Nanobody substitutions against steroid Delta-isomerase

The target was steroid Delta-isomerase from Comamonas testosteroni.

Target sequence: MNTPEHMTAVVQRYVAALNAGDLDGIVALFADDATVEDPVGSEPRSGTAAIREFYANSLKLPLAVELTQEVRAVANEAAFAFTVSFEYQGRKTVVAPIDHFRFNGAGKVVSMRALFGEKNIHAGA

Starting nanobody, numbered sequentially along the chain: EVQLVESGGGLVQPGGSLTLSCAASGFLFVIILMAWYRQAPGKKRELVAGINSDGNTNYMDSVKGRFTISRDNAKNSVYLQMNSLRAEDTAVYYCARQDLASSNGLGEIHWGQGTLVTVSS

Every structure and binding effect described here was predicted by computation, not measured.

1. V30H+I32T+L106Q was predicted to be harmful relative to the starting design. Before the change, the binder's Val30 in CDR1 lay against target Phe116, Gly117, Glu118 and Ile121, its Leu106 in CDR3 lay against target Leu61, Phe86 and Tyr88, and its Ile32 only grazed target Thr93. The variant could not be placed reliably on the target, so its contacts were unknown. Putting polar side chains on two largely hydrophobic patches was a plausible cause, though no single substitution could be blamed. The starting design was retained.

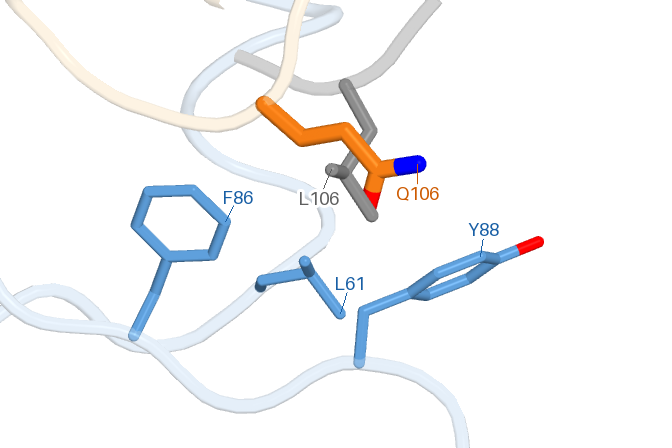
L106Q beside target Leu61, Phe86 and Tyr88, with the old side chain in gray, the new one in orange and the target residues in blue. Only one of the repeated predictions is pictured each time, with dashes for its possible hydrogen bonds; only those that persist from model to model count as bonds in the text.

2. V30F+L33F+S53N was computed to be favorable and became the best design so far. The binder's Phe30 kept all the partners of the valine and also reached target Pro39. Also in CDR1, Phe33 rested against target Arg91 and Ala125, where leucine had only brushed Arg91. In CDR2, Asn53 turned the serine's marginal contact into a hydrogen bond with the backbone of target Ile121. The broader aromatic surfaces and the longer polar side chain could each have contributed.

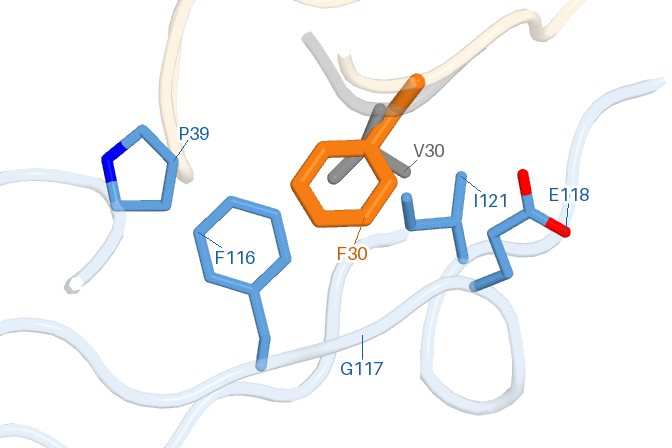
V30F with target Pro39, Phe116, Gly117, Glu118 and Ile121.

3. Adding F29R+N104L+L106V was predicted to be helpful, and all three substitutions were carried forward. In CDR3, Asn104 had formed a hydrogen bond with target Ser58, whereas Leu104 settled among target Phe54, Tyr55, Ser58, Leu63 and Val84. This mostly nonpolar pocket probably suited leucine better than an amide, although the substitution was not tested alone. The binder's Val106 kept target Phe86 and Tyr88 but no longer reached Leu61, and its Arg29 met target Pro39 as the phenylalanine had. Elsewhere, binder Asn53 and Gln98 gained hydrogen bonds to the target's Ala123 backbone and Arg91, respectively.

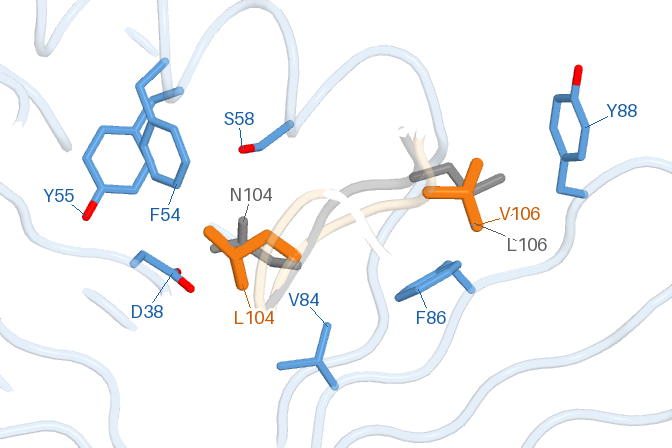
N104L+L106V among target Phe54, Tyr55, Ser58, Val84, Phe86 and Tyr88.

4. D54E, made alone, was computed to be slightly favorable and was kept. In CDR2, Asp54 had scarcely reached target Ile121 and His122. Glutamate, with the same charge and one more methylene, lay against target His122 and Ala123 and formed hydrogen bonds with the histidine and the alanine's backbone. The extra reach probably explained the gain, which may have been limited because binder Asn52 lost its own hold on target Ala123.

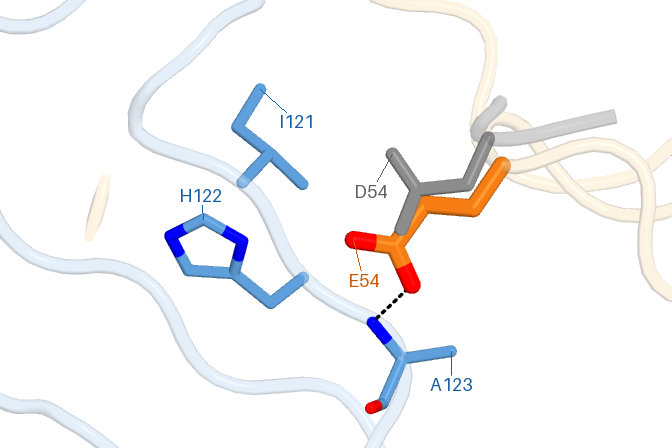
D54E next to target Ile121, His122 and Ala123.

5. N56R+Q98E+S102N was predicted to be slightly helpful and gave the new best design so far. In CDR3, Glu98 replaced the glutamine's hydrogen bond to target Arg91 with a salt bridge, and touched target Gln89 as well as Tyr88. Binder Asn102 stayed against target Asp38 and Phe54 and added a hydrogen bond to Ser58. Position 56 in CDR2 remained at the fringe of the interface. The new polar pairings may have supplied the benefit, partly offset by losses such as the contact of binder Leu100 with target Phe116.

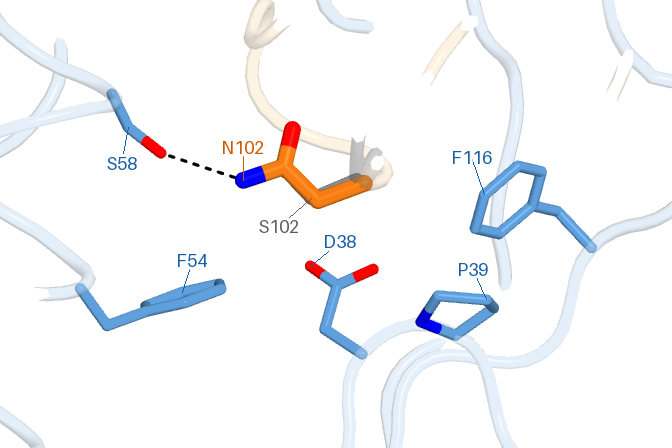
S102N with target Asp38, Pro39, Phe54, Ser58 and Phe116.

6. I109K was predicted to be harmless but of no benefit, so it was not adopted. The binder's Ile109, in CDR3, had made only glancing contact with target Tyr88. Lysine brought a positive charge near the positive target Arg91, yet no net penalty appeared. A flexible side chain at the edge of the site may have tolerated the repulsion, or small gains and losses elsewhere may have balanced it.

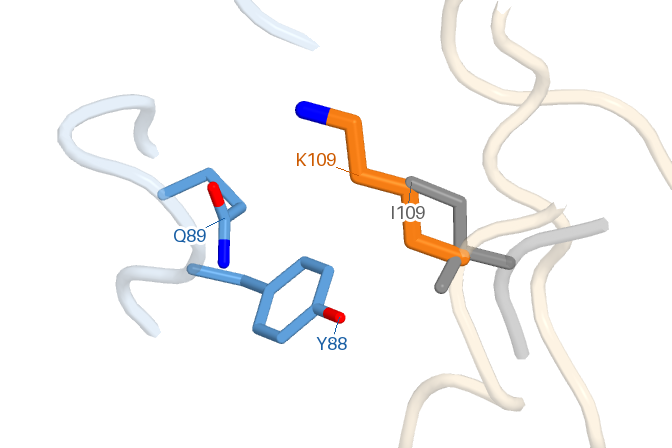
I109K near target Tyr88 and Gln89.

7. N53L+L104Y+E108L was computed to be strongly unfavorable and was discarded. Binder Leu53 touched target Glu118 and Ile121 but could not make the asparagine's hydrogen bonds to the backbone of Ile121 and Ala123. Binder Leu108 lacked the backbone hydrogen bond that the glutamate had made with target Tyr88. In the pocket, the binder's Tyr104 reached more of the target than leucine had, including Phe82, and formed a hydrogen bond with Tyr14. Those added contacts did not rescue the design, perhaps because the ring crowded the pocket or because the lost hydrogen bonds mattered more.

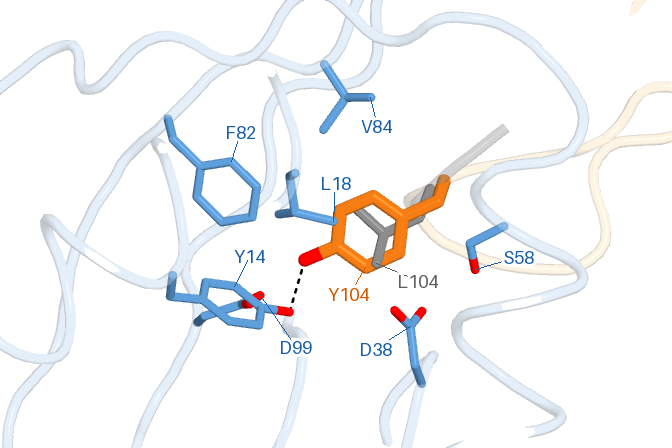
L104Y among target Tyr14, Leu18, Ser58, Phe82 and Val84.

8. The single substitution N52Q was predicted to be very harmful, and asparagine stayed. In CDR2, Asn52 had formed hydrogen bonds with the backbone of target Ala123 and Gly124 while lying against Gly124 and Ala125. Glutamine kept only the bond to Gly124 and leaned onto target Arg91. In CDR1, Phe30, Ile32 and Phe33 also lost contact with target Pro39, Ala123 and Ala125, respectively. Since the Ala123 bond had been lost in trial 4 without net harm, a wider disturbance of the fit by the longer side chain seemed the likelier cause.

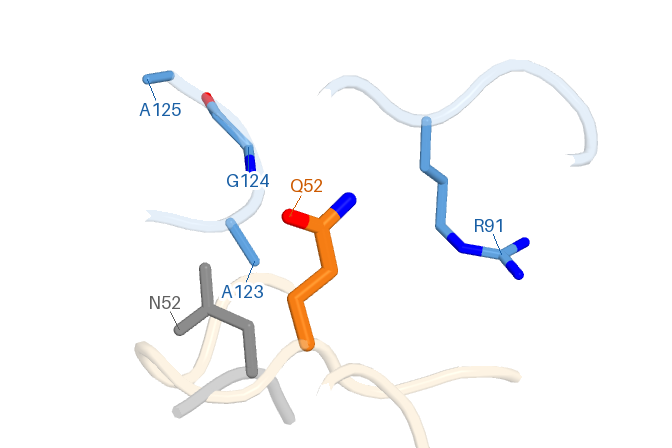
N52Q with target Arg91, Ala123, Gly124 and Ala125.

9. F33K+N52L+S103H was computed to be highly unfavorable, leaving the best design so far unchanged. Binder Lys33 put a like charge beside target Arg91, where the phenylalanine ring had rested, and binder Leu52 gave up the hydrogen bonds to the target backbone. In CDR3, His103 preserved the serine's hydrogen bonds to target Asp38, added one to target Asp99 and extended to Phe82 and Ala114. Charge repulsion, the loss of the asparagine and a bulky ring in place of serine were all possible causes.

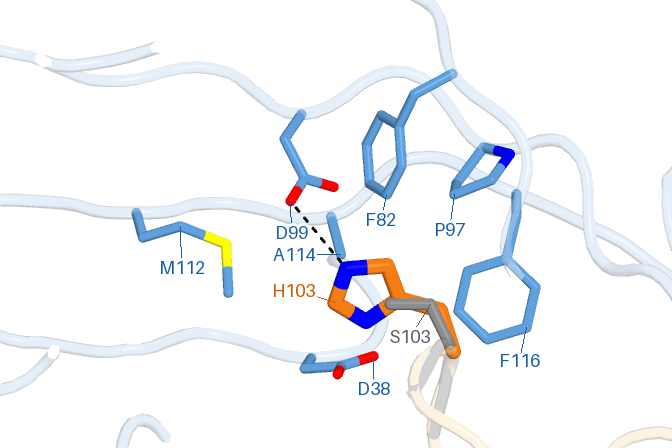
S103H among target Asp38, Phe82, Pro97, Asp99, Ala114 and Phe116.

10. Together, I32F+F33M+G105L were predicted to be very harmful, and none was kept. Binder Phe32 traded the isoleucine's contact with target Tyr88 for one with Ile121, while binder Met33 kept the partners of the phenylalanine. In CDR3, Gly105 had lightly touched target Leu61, Leu63 and Phe86, but leucine met target Asn57 instead. Binder Asn52 and Asn53 lost hydrogen bonds to target Gly124 and Ala123, although Asn53 found one to Glu118. Added bulk may have displaced the loops, or CDR3 may have needed the backbone freedom of glycine.

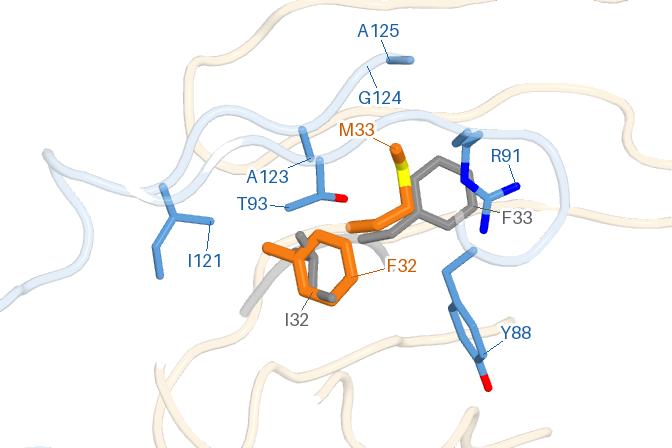
I32F+F33M beside target Tyr88, Arg91, Ile121, Ala123 and Ala125.

11. N53M+N102W+E108F was computed to be unfavorable and was dropped. Binder Trp102 retained the asparagine's contacts with target Asp38, Phe54 and Ser58 and added Asn57, so its own contacts showed no obvious defect. Binder Met53, however, lost the hydrogen bonds to the target backbone, and binder Phe108 lost the backbone bond to target Tyr88. As in trial 7, hydrophobic residues at these two positions may have cost useful polar contacts, though neither trial separated their effects.

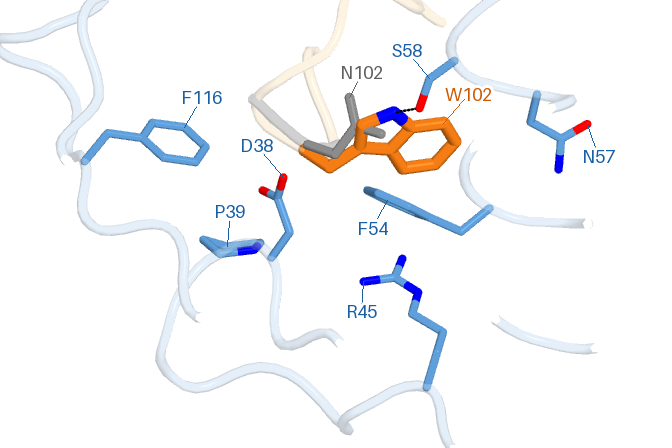
N102W with target Asp38, Phe54, Asn57 and Ser58.

12. T57M+S103V+G105L was predicted to be severely harmful and was not carried forward. Binder Val103 kept the backbone hydrogen bond to target Asp38 and touched Val95, Pro97 and Phe116, but it had no hydroxyl to make the serine's side-chain bond to Asp38. Binder Leu105 again met target Asn57, and binder Met57, like the threonine before it, hardly reached target Ala125. Depriving a carboxylate of a hydrogen-bond partner and replacing the loop glycine were the more plausible causes.

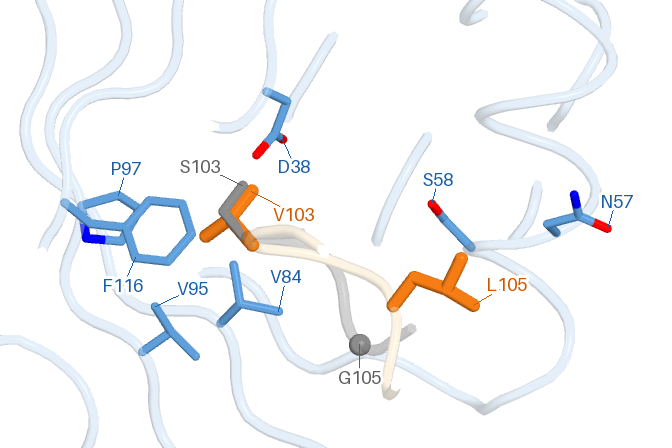
S103V+G105L with target Asp38, Asn57, Val95, Pro97 and Phe116.

13. On its own, I109E was computed to be unfavorable, so isoleucine remained. Binder Glu109 only skimmed target Tyr88 and Gln89 and formed no salt bridge with Arg91, the residue that lysine had approached in trial 6. Elsewhere, binder Asn52 and Asn53 each lost a hydrogen bond to the target backbone, and binder Glu98 lost contact with target Gln89. The local contacts did not explain the result, and the effect may have been indirect.

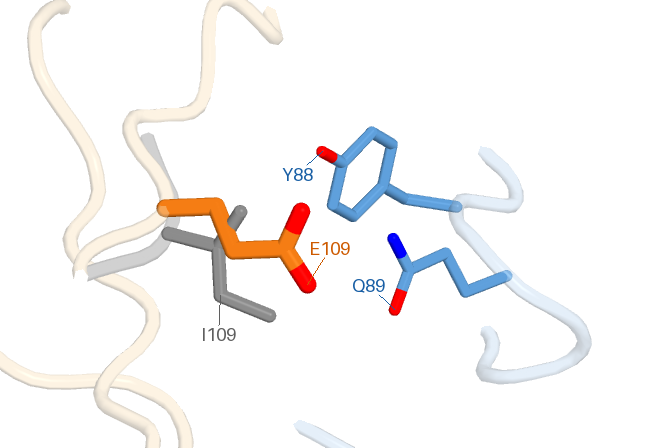
I109E near target Tyr88 and Gln89.

14. N53A+L104V+G107W was predicted to be harmful and was set aside. Binder Ala53 had no side-chain group to bond with the target backbone. The binder's shorter Val104 still touched target Phe54 and Ser58 but lost the leucine's contacts with Leu18, Tyr55 and Val84. In contrast, Trp107 in CDR3 covered target Leu61, Phe86 and Tyr88, where glycine had only grazed Tyr88. Any benefit there may have been outweighed by the underfilled pocket and the missing hydrogen bonds.

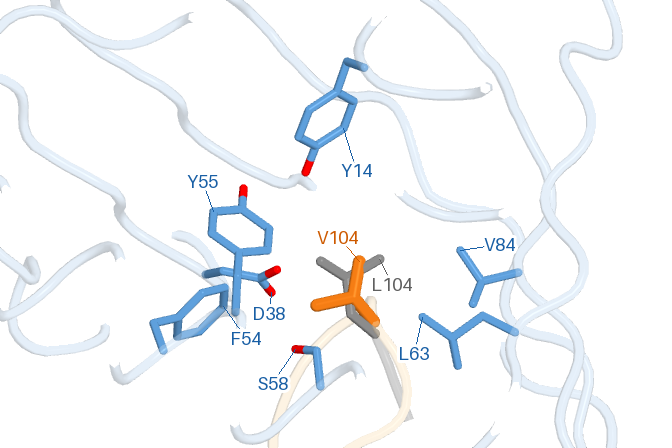
L104V among target Phe54, Tyr55, Ser58, Leu63 and Val84.

15. G107I was computed to be favorable and was adopted. Binder Ile107 lay against target Phe86 and Tyr88, and binder Leu104 regained contact with target Ser58. The gain came even though the binder's Ile32, Phe33 and Asn52 lost some contacts along target Ala123 to Ala125. Made alone, this substitution accounted for the improvement, probably by covering an aromatic surface that glycine, with no side chain, could not.

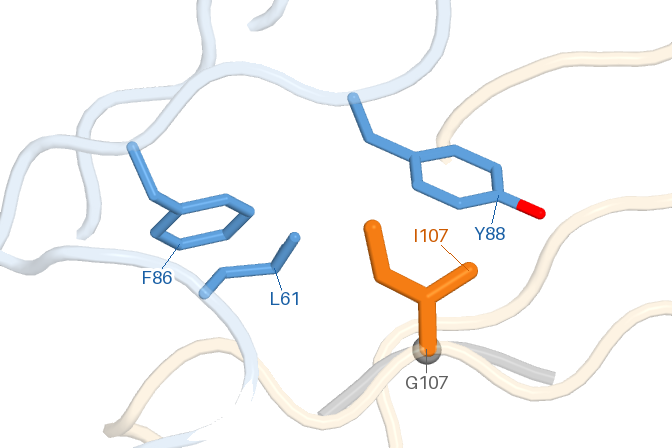
G107I beside target Leu61, Phe86 and Tyr88.

The best design overall came from trial 15 and carried F29R+V30F+L33F+S53N+D54E+N56R+Q98E+S102N+N104L+L106V+G107I. It was computed to be far more favorable than the starting design, and its interface was predicted with confidence.

Final sequence: EVQLVESGGGLVQPGGSLTLSCAASGFLRFIIFMAWYRQAPGKKRELVAGINNEGRTNYMDSVKGRFTISRDNAKNSVYLQMNSLRAEDTAVYYCAREDLANSLGVIEIHWGQGTLVTVSS

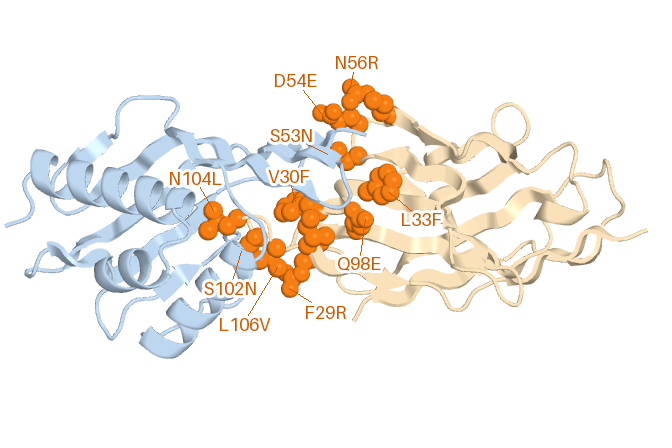
The whole final complex, with the target in pale blue, the binder in pale orange and the side chains that differ from the start as orange spheres.

Against this target, the predictions favored a CDR3 with medium-sized aliphatic side chains on the hydrophobic surfaces. In the final model, binder Leu104 filled the pocket lined by target Leu18, Phe54, Tyr55, Ser58 and Val84, and binder Leu100 lay on target Phe86, Val95 and Ile121. Binder Ile107 covered target Phe86 and Tyr88, while binder Val106 now sat against target Asn57 and Ser58. Polar binder residues had specific partners: Ser103 bonded to target Asp38, Asn102 bonded to target Ser58, and the acidic Glu98 paired with target Arg91.

In CDR1, the favored designs had aromatic rings, with Phe30 on target Phe116 to Glu118 and Ile121, and Phe33 on target Arg91. In CDR2, they had short amides at 52 and 53 near the target's C-terminal backbone, and a glutamate at 54 long enough to reach target His122. Of the adopted substitutions, only D54E and G107I were tested alone, so the others were supported only as groups.

The predictions argued most directly against lengthening binder Asn52 to glutamine and against glutamate at 109. With less certainty, because the substitutions came in combinations, they disfavored more polar residues at binder positions 30 and 106, lysine at 33, nonpolar residues at 53 and 108, larger residues in place of Ser103 or Gly105, and either tyrosine or valine in place of Leu104.